Interviewer: The target is a GNAT superfamily N-acetyltransferase from Streptomyces: MRRAHGDDEVRNWFSYVVVPKCETWVAVAEGSVIGLLVLDGEELEQLYLDPSWRGRGVGDRFMDLAKQQRPDGLGLWTFQVNGPAQRFYERHGFIAVEHTDGLRNEEHEPDVRYTWQPHE

The starting nanobody, numbered sequentially along its chain, is: DVQLQESGGGSVQAGGSLTLSCTASGLRLNLNTMGWYRQAPGKERELIATITFNGITVYKDSVQGRFIITRDNTGDNTKSTVTLQMNRLKPEDTAVYYCNTESLLTKKETWGQGTRVTVSS

Modelled complex:
Amino acid sequence: MRRAHGDDEVRNWFSYVVVPKCETWVAVAEGSVIGLLVLDGEELEQLYLDPSWRGRGVGDRFMDLAKQQRPDGLGLWTFQVNGPAQRFYERHGFIAVEHTDGLRNEEHEPDVRYTWQPHE
Amino acid sequence: DVQLQESGGGSVQAGGSLTLSCTASGLRLNLNTMGWYRQAPGKERELIATITFNGITVYKDSVQGRFIITRDNTGDNTKSTVTLQMNRLKPEDTAVYYCNTESLLTKKETWGQGTRVTVSS
């Protein structure tokens, strides 16, 4: 089972090329891949940005794109220790709905469930 | 208001290449993202590629590596030309392709008239 665990994990290009059910978007700048967005159903599985390109609006673009592709809502998991990711998702209208002790994830790290819904 | 003029398109055999072009005219185009959507028969319109004023591109994985989007801007930000180079075309790329702009400030979109691309096996 795949989960979004913040942007400090590097995803190997070959991993997502062989997962045909996921919708993947690739950001490119200066001839290089600088980011990935992976959606699986209504799950935001991955949002990765090259460290040298962070803070330049690419993440905001990926989030806008994700919401455009999933207008009925999105969900994701991130670790509780990942304060920057949590602030990023909250700035984009995600709300924490469950905090866990992490016993069911591979890292055994406490995580948090975030969801986003369009305004009503 | 932004005005769009599309060109290109046509029919090719599978494996072939085509280039689509879209010129936007308006004010402060540095505040607009541009991109391409397509709509195959019986399918919903889907975004396939976008490009910012500064050249950051985002591609759907189904076209990444085969399609290349580029953008040339005038220095006064009143014209931008976006080009979609489509290589190694497949029959499933058959669709009407639409140029699009979106204002980063207002989120207002402007759409081209659509350009048909047909890829035969």

Designer: All structures and changes in binding here are computed predictions, unconfirmed by measurement.

Interviewer: Does T57V, in the binder's CDR2, strengthen binding?

Designer: Yes, predicted binding strengthens, so we keep it. Thr57 hydrogen-bonds to the backbone of target Val28 through both its backbone and its hydroxyl. Valine keeps only the backbone bond, so the hydroxyl seems dispensable beside this nonpolar residue.

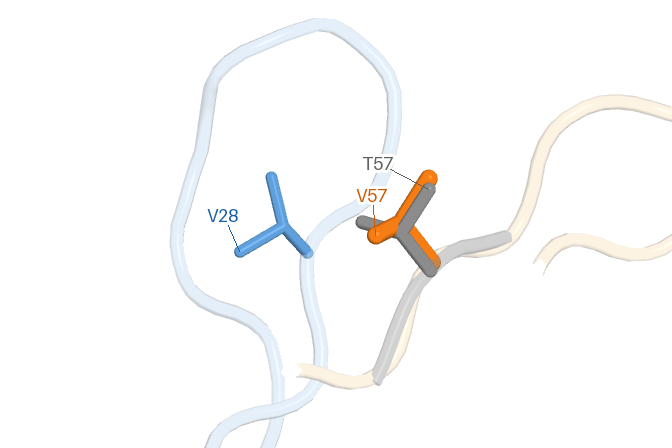
T57V beside target Val28, with the old side chain gray, the new one orange and the target blue. Only one of the repeated predictions is pictured each time, with dashes for its possible hydrogen bonds; the discussion ignores those that don't recur across predictions.

Interviewer: If the binder also carried G55N and V57K, would binding get stronger?

Designer: Yes, in the prediction, and this becomes the best design so far. Lys57 keeps the backbone bond and packs against target Val28, probably using its long hydrocarbon stem. Asn55, like glycine, only grazes target Val28 and Ala29, while binder Leu104 gains contact with target Arg61. Neither substitution can take sole credit.

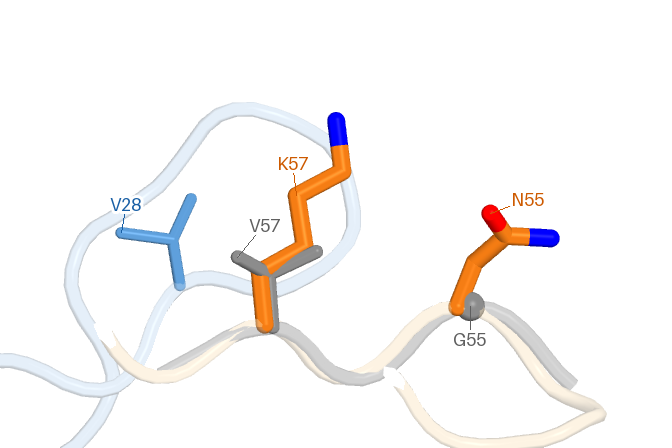
V57K and G55N, with target Val28.

Interviewer: How do N55L and I56L together compare with the best design so far?

Designer: They probably underperform it. Ile56 rests against target Trp53 and Val58, both helix residues, but leucine reaches only Val58. Leu55 hardly meets the target, and binder residues 57, 58 and 104 each lose a packing contact. Either substitution might unsettle the loop.

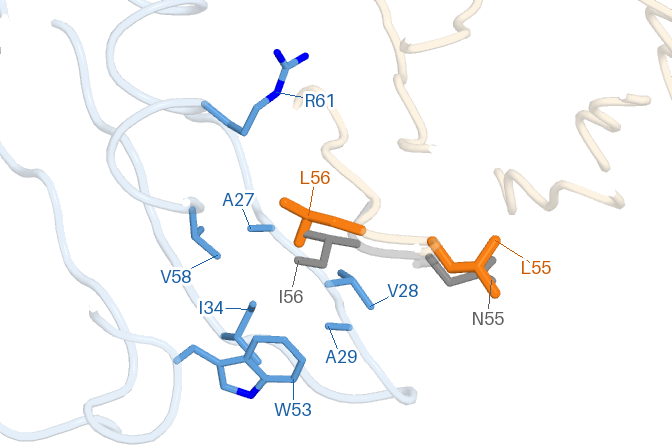
I56L and N55L, with target residues including Val28, Trp53 and Val58.

Interviewer: How would you rate Y59T for binding?

Designer: Very harmful, most likely. Threonine preserves the backbone bond to target Val26 but loses the tyrosine's packing on target Val28. Binder Lys57 and Leu104 also lose packing, though Lys60 gains some on target Glu23. I infer that the ring is needed to cover this nonpolar strand surface.

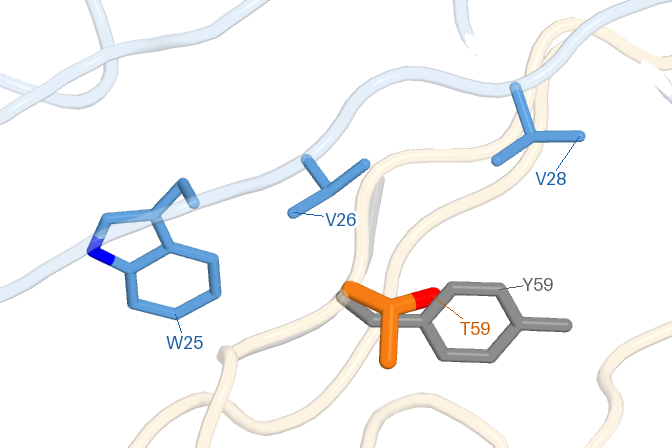
Y59T, with target Trp25, Val26 and Val28.

Interviewer: Is the K57T variant worse at binding than the best design so far?

Designer: Yes, it is predicted to be worse. Threonine restores the extra hydrogen bond to target Val28 but gives up lysine's packing there. That packing appears to be worth more than the bond.

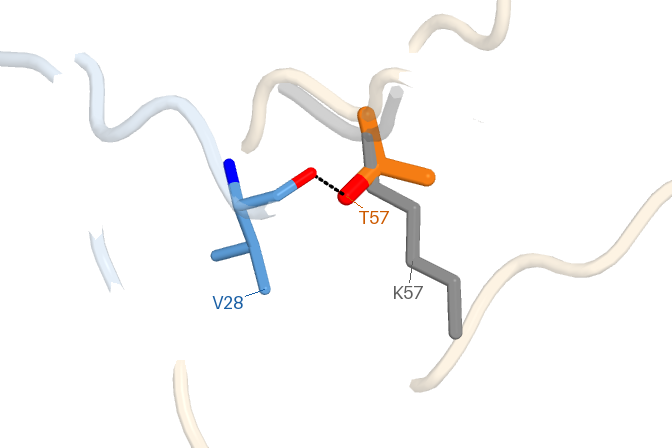
K57T beside target Val28.

Interviewer: Would V58S with Y59L make a stronger or a weaker candidate?

Designer: Much weaker, it seems, and the model cannot place the binder reliably. Binder Val58 normally sits against target Trp25, Ala27 and Phe62, a hydrophobic patch poorly suited to small, polar serine. The Tyr59 ring disappears too, so the blame cannot be divided.

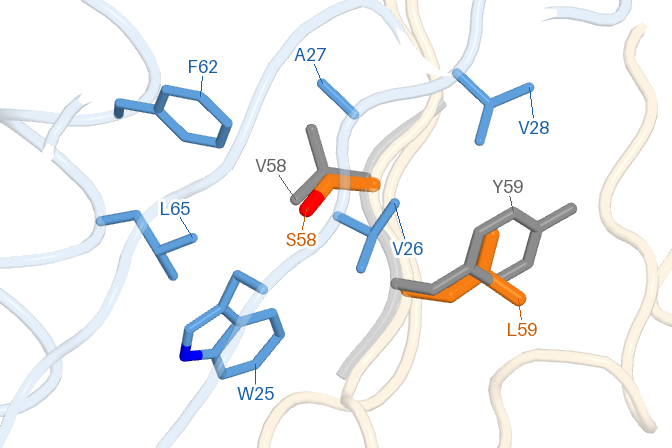
V58S and Y59L laid onto the earlier design's pose, with target Trp25 through Val28, Phe62 and Leu65.

Interviewer: Does N55Y strengthen binding?

Designer: No, predicted binding gets weaker. Tyrosine only brushes target Val28. Binder Thr33 gains packing on target Arg61, but Ile56 loses target Trp53 and Lys57 stops packing on Val28. The ring seems to disturb its neighbors while gaining little itself.

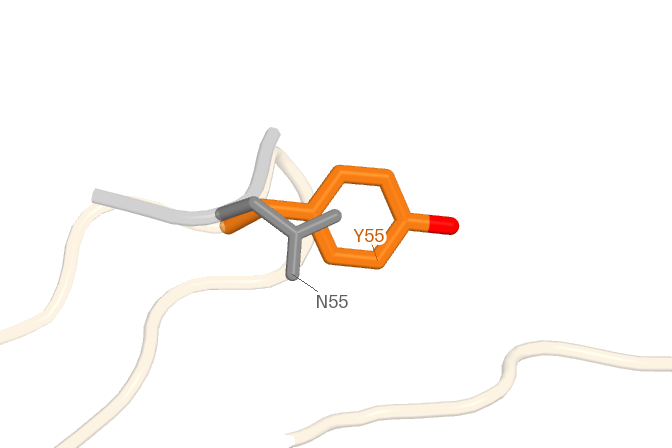
N55Y, with no target residue close enough to be drawn.

Interviewer: If the binder carried I56G, would binding get stronger?

Designer: No, it is expected to weaken sharply, with no dependable pose. Glycine removes the side chain that meets target Trp53 and Val58. It probably also makes CDR2 more flexible.

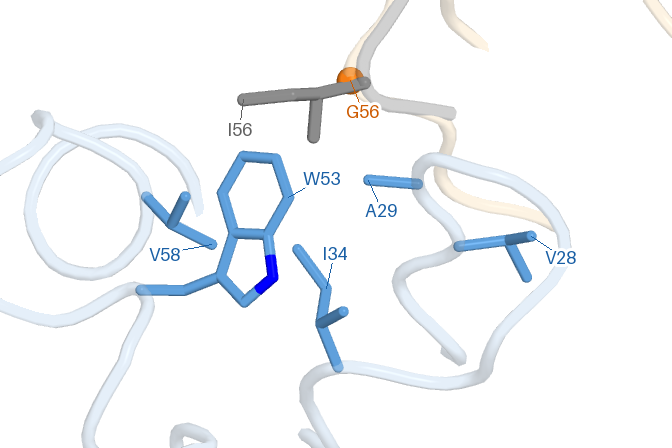
I56G laid onto the earlier design's pose, with target residues including Ile34, Trp53 and Val58.

Interviewer: How does N55G combined with K107G, in CDR3, compare?

Designer: It probably underperforms the best design so far. Position 55 keeps its glancing contacts. Lys107 forms a salt bridge with target Asp64, despite lying near the like-charged target Arg61, whereas glycine makes no lasting contact. The lost bridge is a plausible cause, though the turn at 55 changes too.

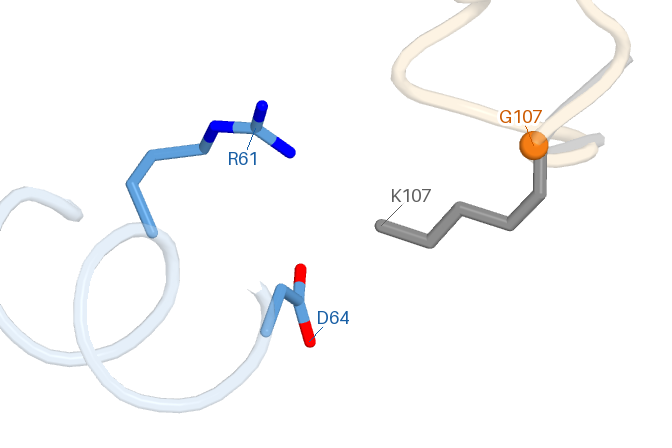
K107G, with target Arg61 and Asp64.

Interviewer: How would you rate N55A with Y59D?

Designer: Very harmful to binding, most likely, and no trustworthy pose emerges. Aspartate replaces the ring lying on target Val28 with a short, charged group. That fits the earlier loss with Y59T, but alanine at the peripheral position 55 may contribute.

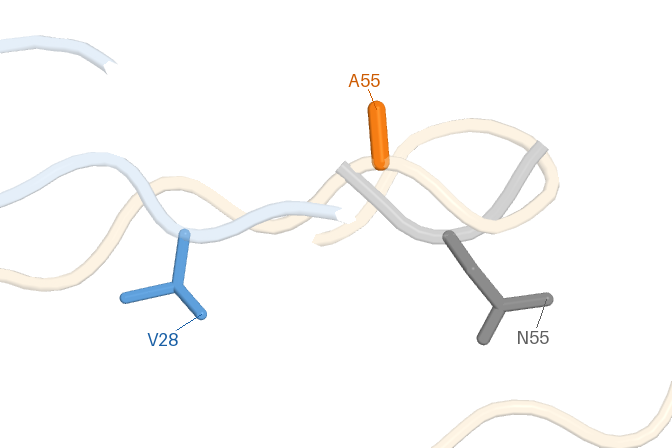
N55A laid onto the earlier design's pose, with target Val28.

Interviewer: Is the variant with N55D and L104W worse at binding?

Designer: Yes, the prediction is worse. Asp55 skims the same target residues as asparagine. In CDR3, Leu104 packs against target Arg61, while the bulkier tryptophan finds no stable contact. Binder Lys60 gains packing on target Glu23. Either the new charge or the new bulk could be responsible.

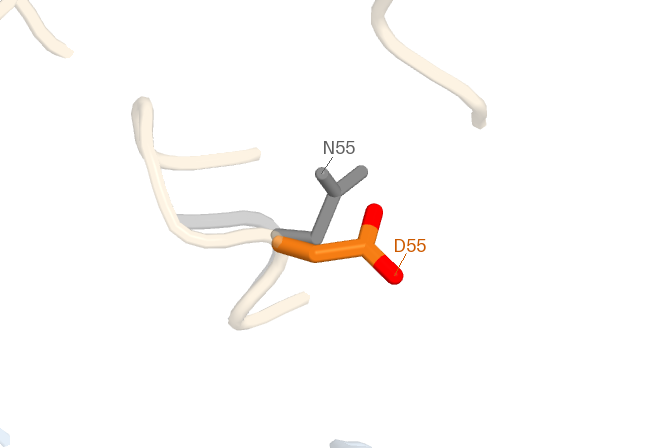
N55D, with no target residue close enough to be drawn.

Interviewer: Would N55V make a stronger or a weaker candidate?

Designer: Far weaker, it seems. Its own faint contacts are unchanged, and binder Ile56 loses target Trp53, which hardly explains so large a drop. Position 55 may need a turn conformation that asparagine adopts readily and beta-branched valine resists.

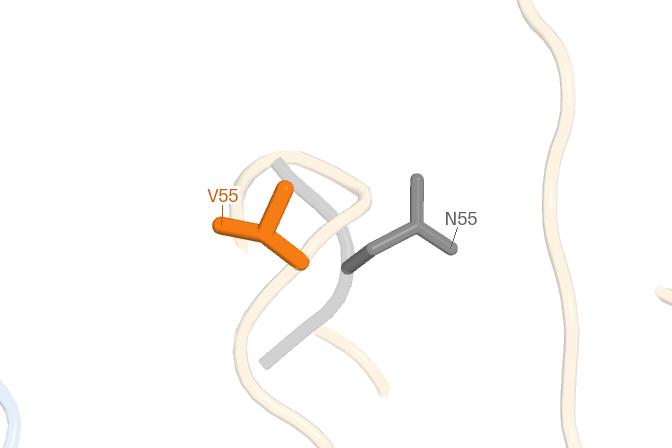
N55V, with no target residue close enough to be drawn.

Interviewer: Does K107V strengthen binding?

Designer: No, modelled binding gets much weaker, and the binder's placement becomes uncertain. Valine cannot form the salt bridge with target Asp64. However, the glycine variant also lacks it and suffers less, so valine may additionally disturb the shape of CDR3.

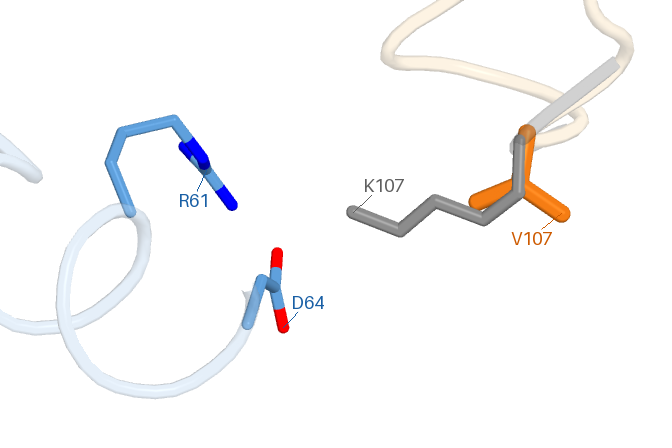
K107V laid onto the earlier design's pose, with target Arg61 and Asp64.

Interviewer: If the binder carried V58F, would binding get stronger?

Designer: Yes, it is predicted to, making this the best design so far. Valine contacts target Trp25, Ala27 and Phe62. Phenylalanine gives up Trp25 but adds target Val58, Arg61 and Leu65, apparently filling the space between strand and helix more fully. Binder Lys60 also gains packing on target Glu23, and binder Asp61 adds a hydrogen bond to the backbone of target Thr24.

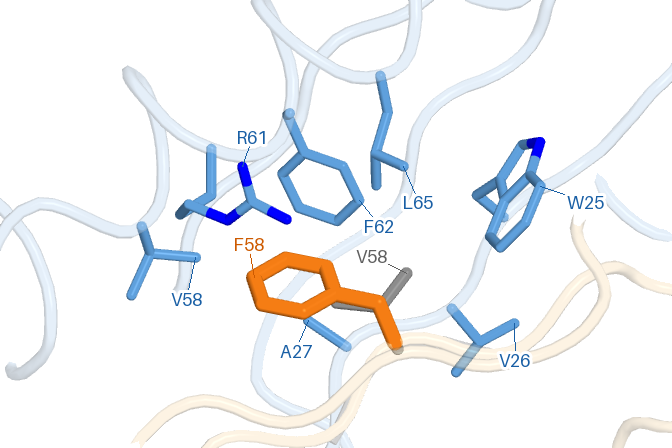
V58F, with target residues including Ala27, Val58, Arg61, Phe62 and Leu65.

Interviewer: How does F58I compare with that design?

Designer: It probably underperforms it. Isoleucine regains target Trp25 but loses target Val58 and Leu65, and the new contacts at binder Lys60 and Asp61 vanish. Hydrophobicity alone seems insufficient, and the ring's reach probably matters.

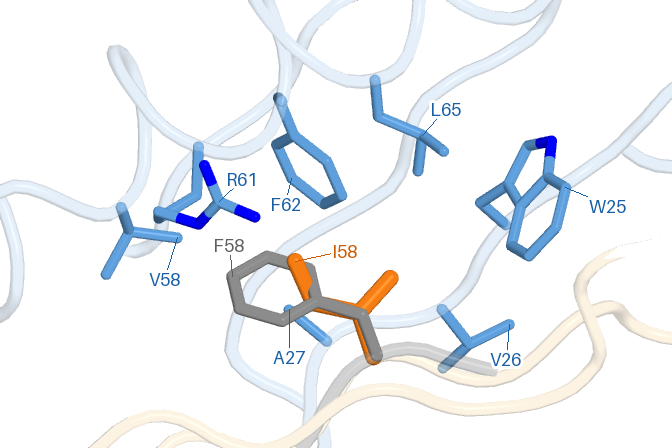
F58I, with target residues including Trp25, Val58, Phe62 and Leu65.

Interviewer: How would you rate T33I, in CDR1?

Designer: Neutral for binding, most likely, so Thr33 stays. By now threonine scarcely reaches target Arg61, and isoleucine packs against it. That added contact brings no evident benefit.

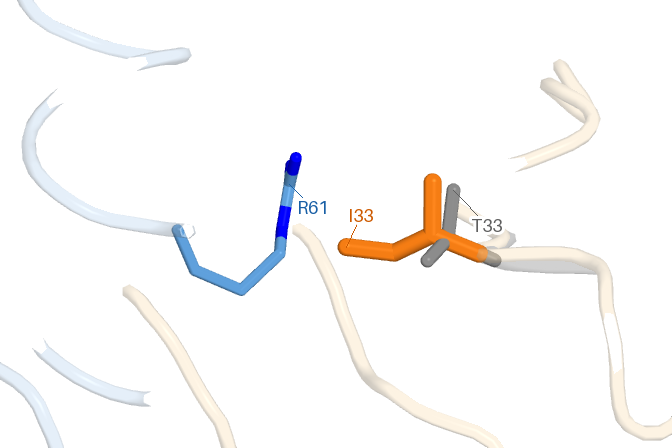
T33I beside target Arg61.

Interviewer: Is the variant with I56T and K57S worse at binding?

Designer: No, the predictions are comparable, and the design stays as it is. Thr56 trades packing on target Trp53 and Val58 for light contacts with target Val28, Ala29, Ile34 and Val58. Ser57 keeps the backbone bond and swaps packing on Val28 for a second hydrogen bond, while binder Thr52 gains packing on target Arg61. These changes may offset one another, or Phe58 may make the loop more tolerant.

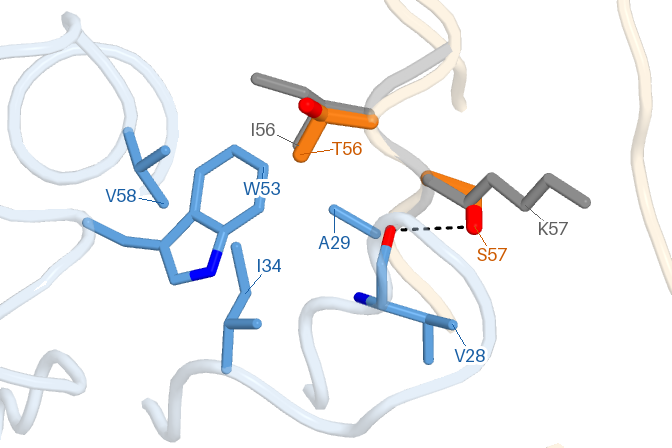
I56T and K57S, with target Val28, Ala29, Ile34, Trp53 and Val58.

Interviewer: Would Y59E make a stronger or a weaker candidate?

Designer: Weaker, it seems. The backbone bond to target Val26 survives, but packing on target Val28 is lost again. A charged glutamate appears to be a poor replacement for a ring on this nonpolar surface.

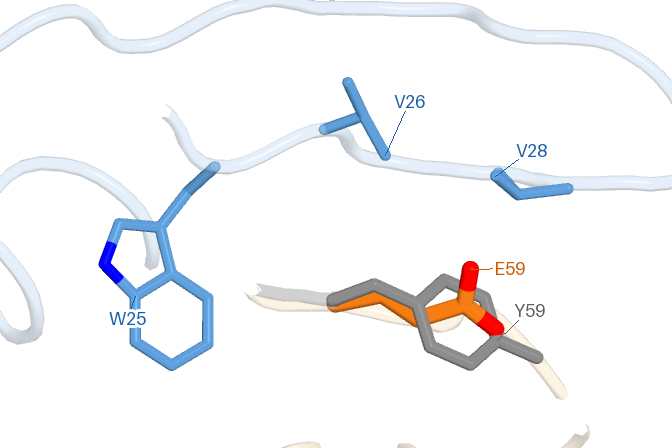
Y59E, with target Trp25, Val26 and Val28.

Interviewer: Which design comes out best overall?

Designer: The one carrying G55N, T57K and V58F relative to the start. It is predicted to bind far better, with a confidently modelled interface: DVQLQESGGGSVQAGGSLTLSCTASGLRLNLNTMGWYRQAPGKERELIATITFNNIKFYKDSVQGRFIITRDNTGDNTKSTVTLQMNRLKPEDTAVYYCNTESLLTKKETWGQGTRVTVSS

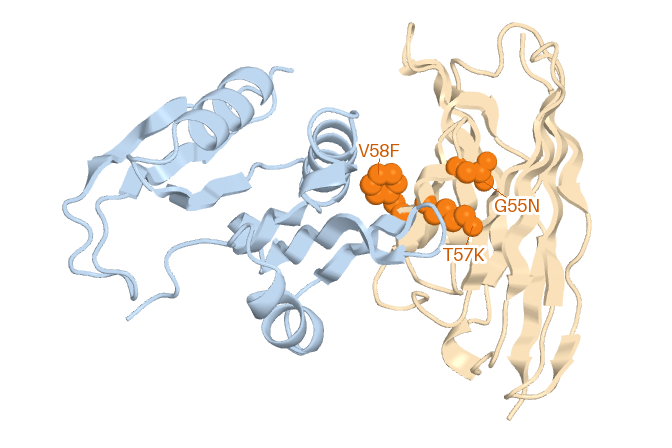
The final complex, with the target pale blue, the binder pale orange and the side chains that differ from the start as orange spheres.

Interviewer: What does this target want from a binder?

Designer: The predictions favor backbone pairing along its exposed strand, with binder Lys57, Tyr59 and Asp61 bonding to target Val28, Val26 and Thr24. Side chains then decide much of the outcome. Binder position 58 does best with an aromatic ring reaching the helix, and 59 with tyrosine covering target Val28. Position 57 does well with lysine's long stem and 56 with isoleucine, although threonine at 56 with serine at 57 is comparable alongside Phe58.

The binder's framework supports this, with Leu47 and Lys60 on target Trp25, Gln64 on target Val26, and Tyr37 hydrogen-bonded to target Gln68. The predictions also favor keeping asparagine at 55 and lysine at 107, even though the lysine's salt bridge is not among the final design's main contacts.

They disfavor valine or tyrosine at 55, glycine at 56, valine at 107, and small or acidic replacements for Tyr59. An extra hydrogen bond or packing contact does not by itself promise better predicted binding.